# Mutating a minibinder against a DUF192 protein

The target is a DUF192 domain-containing protein from the DPANN group.

Target sequence: MKKFRKIKVGGEVIEAEVCDTAFKRARGLMFRKNPPPLFFIFKEPTRQPIHSFFCKQFKAIWLSDGKIIDEKIVKPFKISIVSKGKFTELIEIPL

Starting binder sequence: NLALDRPFAILVAIAALTAADEPQTGEAEPDTMKEIADAIPALLKILRKRNPRLYRKAKRFVKKVKRKADHITELKDKLFNEFLAEVYQ

All structures and outcomes here are computed predictions, and none has been confirmed by experiment.

1. What does Leu2Lys do to the starting binder, whose Leu2 makes a backbone hydrogen bond with target Arg25 and rests against Arg25, Phe40, Phe42 and Gln48? The design ranks far worse, and the starting binder remains the current lead. No reliable pose emerges, perhaps because a positive charge is poorly suited to a site lined by aromatic rings and an arginine.

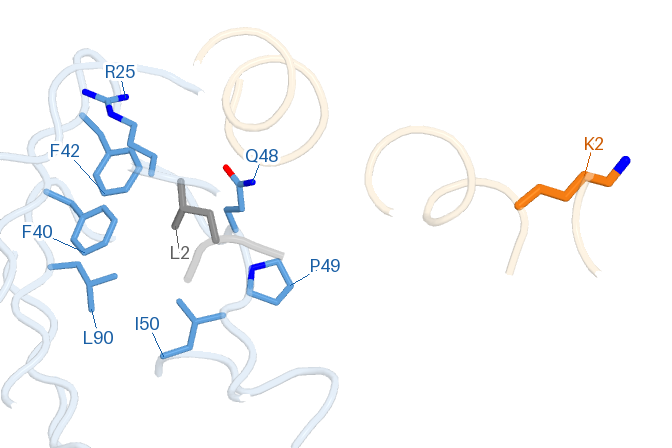
Leu2Lys overlaid on the earlier pose near target Arg25, Phe40, Phe42 and Gln48, with the old side chain gray, the new one orange and target residues blue. The close-ups each come from a single predicted structure, whose polar contacts are dashed; the description keeps to bonds found in a majority of the models.

2. How does Ile14Ser/Asp77Pro fare, given that Ile14 touches target Ala26, Arg27, Met30 and Phe31, while Asp77 hydrogen-bonds to target Thr21? It scores far below the current lead and cannot be placed with confidence. Serine offers little nonpolar surface, and proline lacks aspartate's hydrogen-bonding group and may distort helix 4, so either could be responsible.

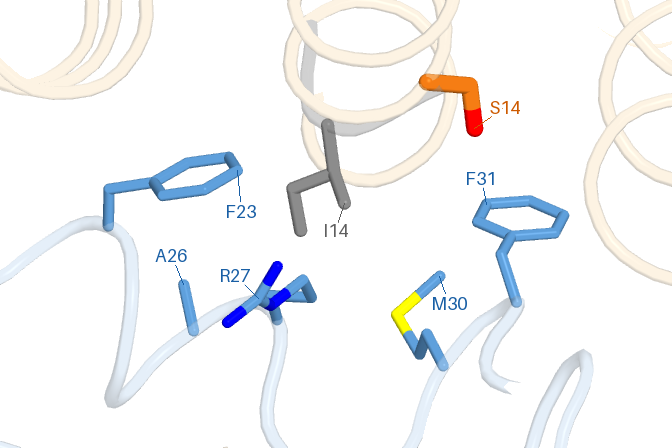
Ile14Ser overlaid on the earlier pose, with target Ala26, Arg27, Met30 and Phe31.

3. Binder Leu11 lies against target Met30, and binder Ile36 against target Phe31. What follows from Leu11Thr/Ile36Tyr? The modelled interaction gets weaker. In a shifted pose, Thr11 meets target Phe31 and Phe54, Tyr36 touches Phe31 and hydrogen-bonds to its backbone, and binder Asn1 loses its bonds to target Leu29 and His51. The smaller threonine or the bulkier tyrosine may spoil the fit despite the new bond.

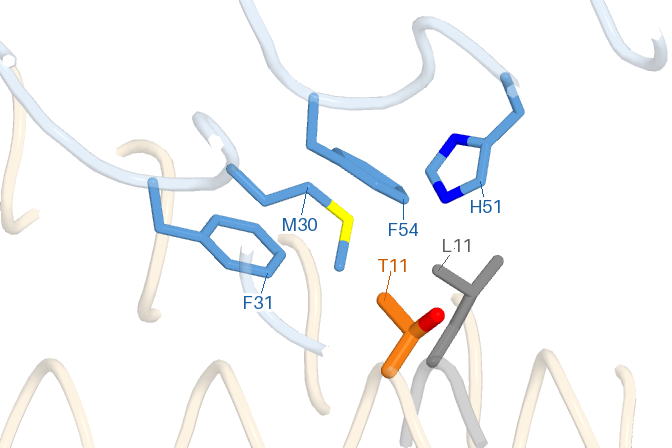
Leu11Thr with target Met30, Phe31, His51 and Phe54.

4. At the binder's tip, Asn1 hydrogen-bonds to target Glu92 and to the backbone of Leu29 and His51. What is the effect of Asn1Thr? The design ranks about level with the current lead and is not kept. Thr1 finds no lasting contact, which suggests that these bonds add little, as is common at a flexible chain end.

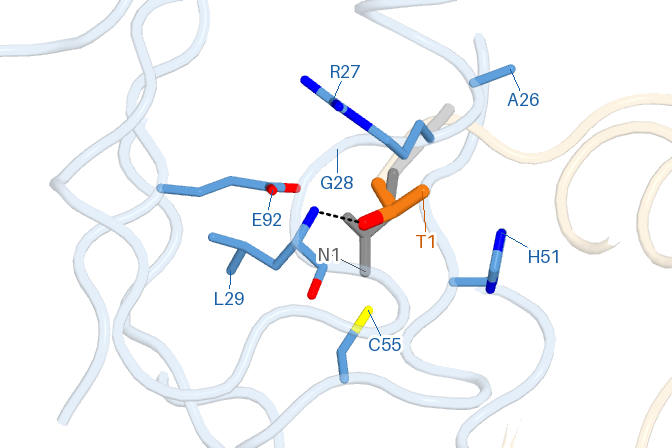
Asn1Thr with target Leu29, His51 and Glu92.

5. Binder Ala3 sits against target Pro49, Ile50 and His51, its backbone bonding to Gln48 and Pro49, while binder Leu43 touches target Phe54. How does Ala3Val/Leu43Met compare? It is predicted to bind far more weakly, with no dependable pose. Branched valine may crowd a close backbone approach, or flexible methionine may fit the ring less well.

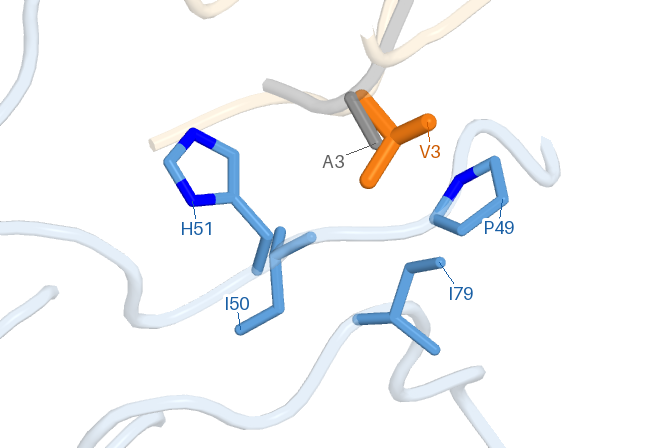
Ala3Val with target Pro49, Ile50, His51 and Ile79.

6. What about Pro23Ile, at a helix 1 position with no regular contact with the target? This design ranks better and becomes the current lead. Ile23 has no steady partner either, and binder Leu2 loses touch with target Phe40, so the contacts do not explain the gain. Replacing proline may let the helix form more easily.

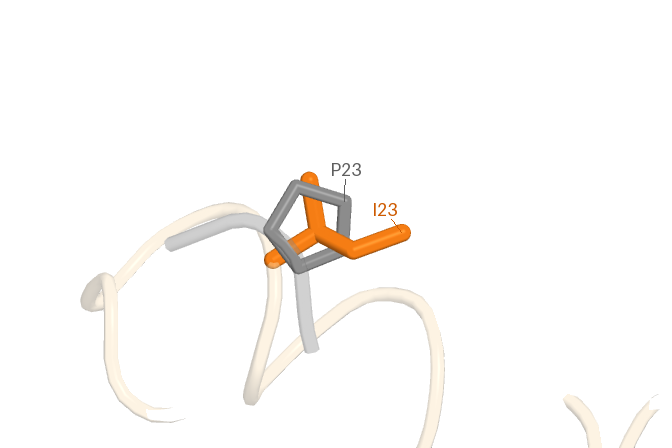
Pro23Ile, with no target residue close enough to draw.

7. Binder Leu4 only grazes target Ala26 and Gln48, whereas Phe80 in helix 4 covers target Ala22, Phe23 and Ala26. Where does Leu4Asn/Phe80Lys land? It scores far below the current lead. Asn4 has no stable contact, and Lys80 reaches only Ala22. Binder Asp77 leaves target Thr21 and binder Leu2 loses its backbone bond, although Leu11 and Thr18 gain contacts. Losing the aromatic ring from a nonpolar patch is a likely cause, but the mutations are not tested separately.

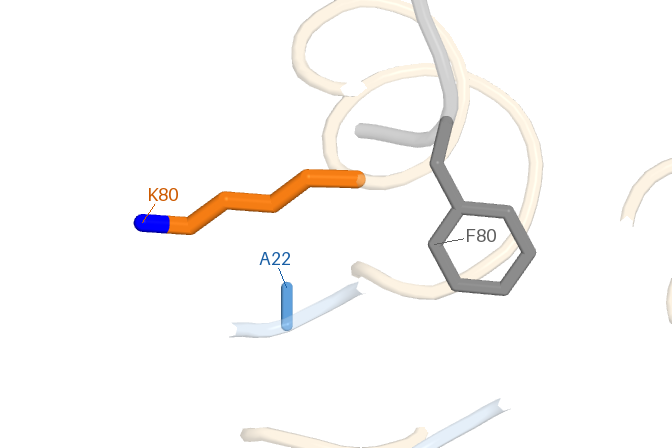
Phe80Lys with target Ala22, the old binder overlaid on the new pose.

8. In the current lead, Leu2 contacts target Arg25, Phe42 and Gln48, and Ala15 touches target Phe31. What does Leu2Gln/Ala15Met bring? Predicted binding is about unchanged, and the pair is not carried forward. The binder moves, leaving Gln2 without a steady partner, while Met15 spans target Phe31 and Phe54. Binder Leu11 also reaches target Phe53, and binder Glu22 pairs with target Arg27. These gains may offset the contacts lost at the binder's tip.

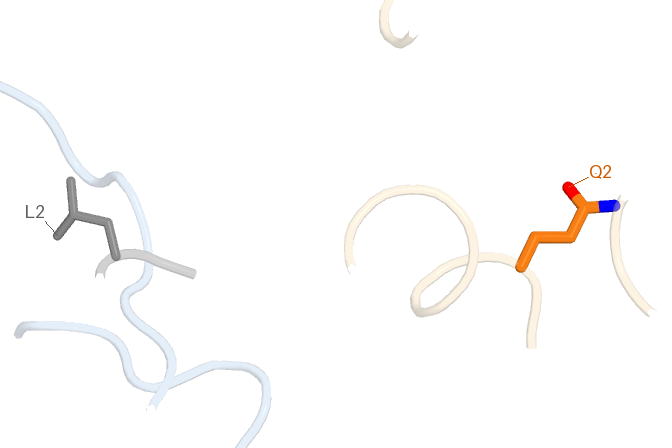
Leu2Gln with the old binder overlaid on the new pose and no target residue near enough to draw.

9. How does Glu29Met/Leu84Gln turn out, when the binder's loop residue Glu29 just brushes target Lys33 and its Leu84 lightly touches target Ala22? The pair is expected to reduce affinity greatly, and no trustworthy pose is found. Methionine removes a negative charge near a lysine, while glutamine may weaken the nonpolar packing of helix 4.

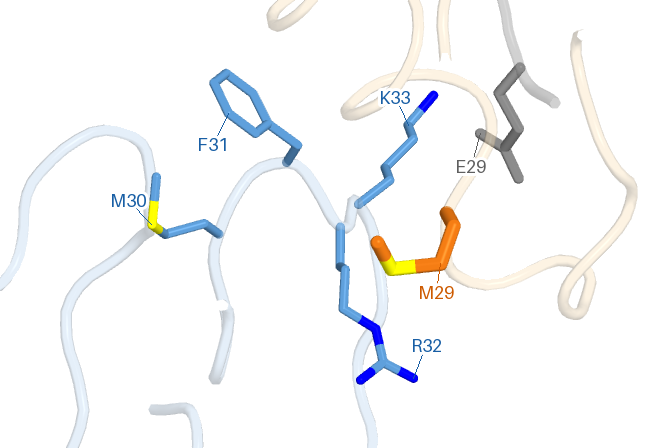
Glu29Met overlaid on the earlier pose, with target Met30, Phe31, Arg32 and Lys33.

10. With Ala15 against target Phe31 and Glu29 at the edge of target Lys33, what happens under Ala15Gly/Glu29Lys? The modelled interaction gets much weaker, and the binder's placement becomes uncertain. Glycine removes a contacting methyl group and tends to loosen helices, and lysine brings like charges together. Either or both could account for the drop.

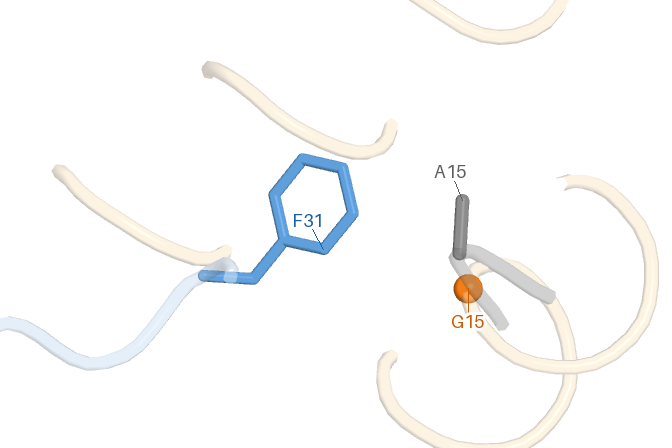
Ala15Gly overlaid on the earlier pose, with target Phe31.

11. What does Glu29Met do alone, replacing that same light contact with target Lys33? It ranks worse than the current lead. Met29 holds no steady contact, so the glutamate's charge probably helps even without close packing. The drop is smaller than in design 9, which suggests that Leu84Gln adds to the loss there.

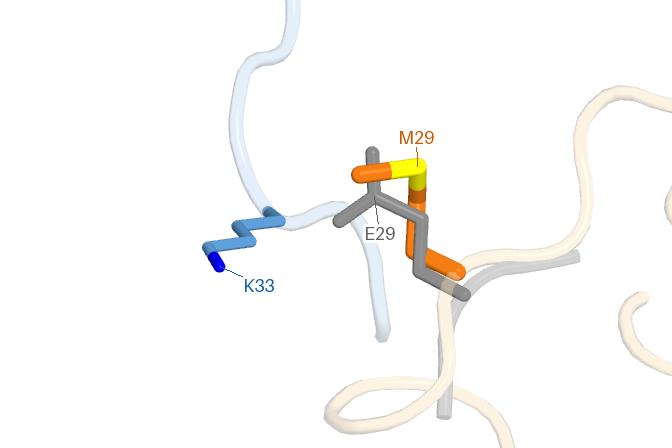
Glu29Met with target Lys33.

12. Binder Leu4 skims target Ala26 and Gln48, so how does Leu4Ala compare? It scores about the same, and the current lead stands. Ala4 makes no lasting contact, but the pose shifts: binder Pro7 meets target Ile79, binder Leu11 meets target His51 and Phe53, and Asn1 loses hydrogen bonds. Leu4 seems dispensable here, which points toward Phe80Lys in design 7, although asparagine need not behave like alanine.

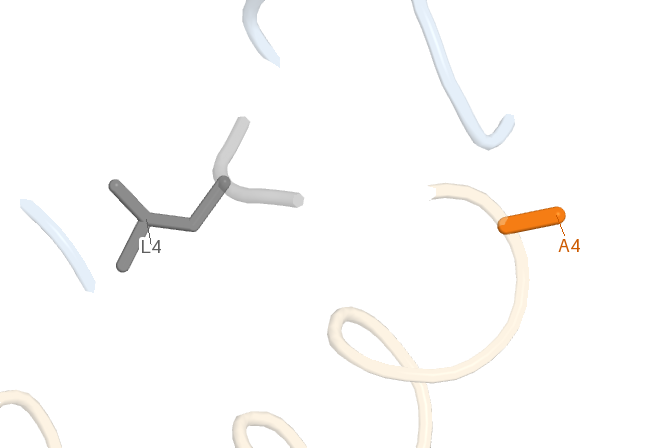
Leu4Ala with the old binder overlaid on the new pose and no target residue within drawing range.

13. Asp31, in the binder's helix 2, forms a salt bridge with target Lys33. What comes of Asp31Pro? The design is predicted to bind much more weakly and has no reliable pose. Proline cannot make the salt bridge and also constrains the backbone, so the cause may be charge, local shape or both.

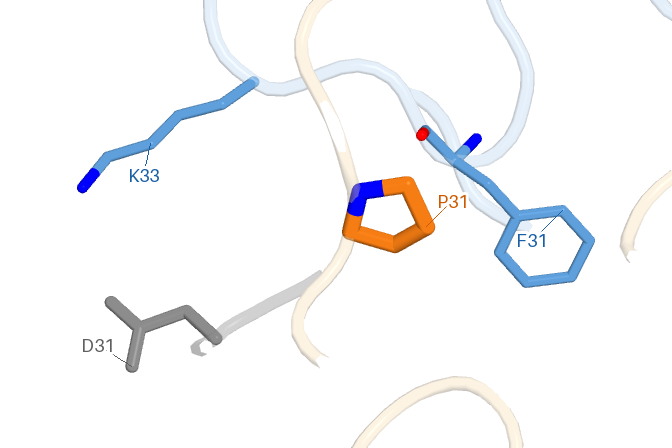
Asp31Pro overlaid on the earlier pose, with target Phe31 and Lys33.

14. In helix 1, Ile14 lies against target Ala26, Arg27, Met30 and Phe31, and Ala15 also touches Phe31. What is the result of Ile14Thr/Ala15Ser? It ranks far better, and both mutations join Pro23Ile in the current lead. Thr14 keeps all those partners except Phe31, which Ser15 still touches. The pose shifts, bringing binder Pro7 onto target Ile79 and binder Phe8 onto target Phe53 and Ile79, while Asn1 gives up its bonds to target Leu29 and His51. Threonine, branched like isoleucine but smaller, may let the helix settle better, though neither mutation can be credited alone.

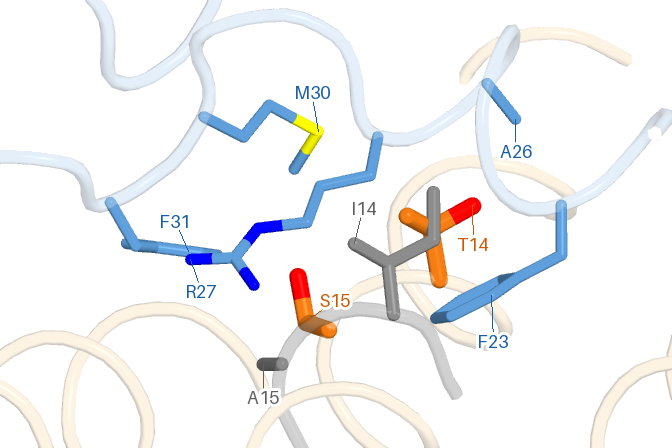
Ile14Thr/Ala15Ser with target Phe23, Ala26, Arg27, Met30 and Phe31.

15. Now that binder Pro7 rests on target Ile79, what does Pro7Phe do? The mutation is expected to enhance affinity and is carried into the current lead. Phe7 contacts target His51, Phe53 and Ile79. Binder Leu4 also reaches Ile79 and binder Glu27 pairs with target Lys2, while binder Phe8 loses its contacts and Leu11 leaves His51. A broad ring probably covers this largely nonpolar patch better than proline does, and it may suit the helix too.

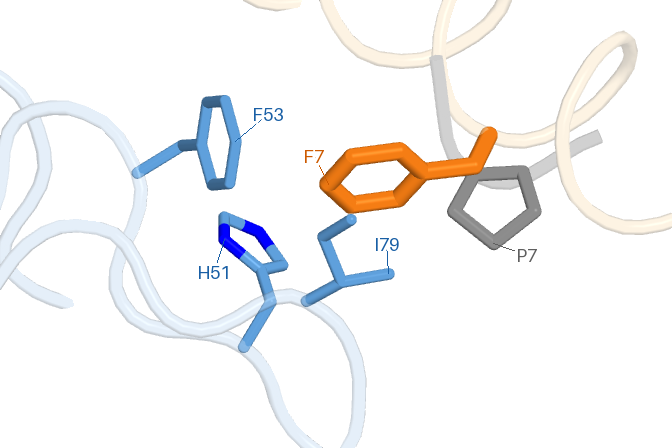
Pro7Phe with target His51, Phe53 and Ile79.

16. Binder Thr18 makes only glancing contact with target Phe23, Arg27 and Phe31, while binder Ala39 sits against target Phe31 and Phe54. How does Thr18Leu/Ala39Gln perform? It scores below the current lead. Leu18 leans on Arg27 and Phe31, and Gln39 keeps alanine's partners, but binder Ser15 loses Phe31 and binder Glu27 loses its salt bridge. The larger side chains may crowd the space around Phe31.

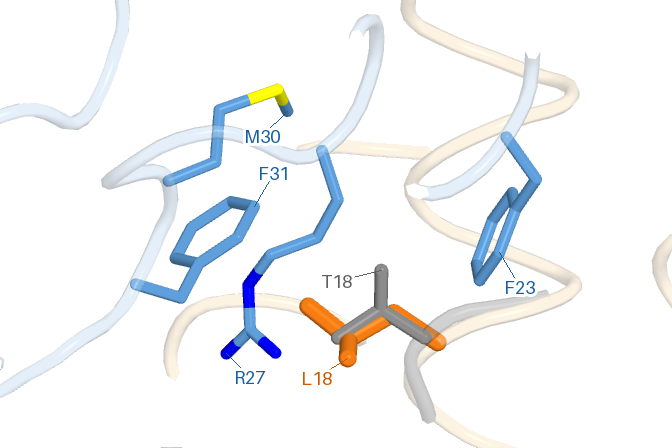
Thr18Leu with target Phe23, Arg27, Met30 and Phe31.

17. What changes with Glu35Tyr, at a helix 2 position that rests against target Phe31? The modelled interaction stays about as strong, and the mutation is not kept. Tyr35 touches target Phe54 as well as Phe31, but the extra contact brings no clear benefit, perhaps because neighbouring binder residues already cover both rings.

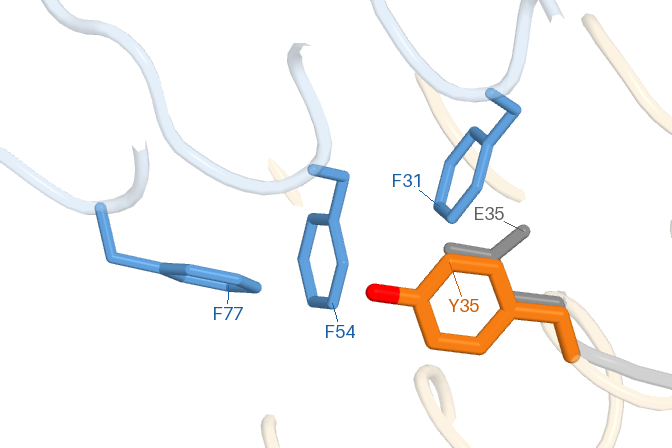
Glu35Tyr with target Phe31, Phe54 and Phe77.

The best design overall is design 15, which carries Pro7Phe/Ile14Thr/Ala15Ser/Pro23Ile. It ranks far better than the starting binder, and its interface is predicted with confidence.

Final binder sequence: NLALDRFFAILVATSALTAADEIQTGEAEPDTMKEIADAIPALLKILRKRNPRLYRKAKRFVKKVKRKADHITELKDKLFNEFLAEVYQ

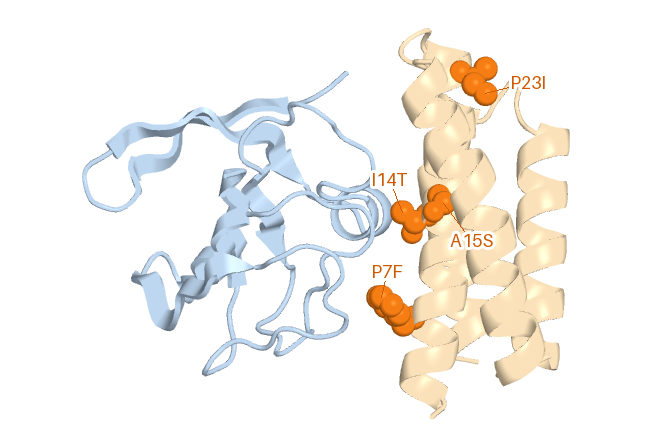
The final complex, with the target pale blue, the binder pale orange and the side chains that differ from the start as orange spheres.

The predictions favor a binder that covers this target's aromatic and nonpolar patches with side chains of fitting size. On helix 1, that means an aromatic ring at position 7 for target His51, Phe53 and Ile79, and leucine at 11 for target Met30 and Phe53. Compact threonine and serine at 14 and 15 are favored as a pair against the target stretch from Ala26 to Phe31. On helix 2, Glu35, Ile36, Ala39 and Leu43 together cover target Phe31 and Phe54. On helix 4, Phe80 lies over target Ala22, Phe23 and Ala26, and Asp77 hydrogen-bonds to target Thr21.

Around this core, the favored design sets acidic side chains against the target's basic ones: binder Glu29 and Asp31 with Lys33, Glu22 with Arg27, and Glu27 with Lys2. The hydrogen bonds of binder Asn1 appear expendable.

The predictions argue against lysine at binder position 2, methionine at 29 and proline at 31. With less certainty, because these mutations come in pairs, they also discourage proline or glycine within the contacting helices, polar replacements for Leu11, Phe80 or Leu84, and extra bulk at positions 3, 18, 36 and 39.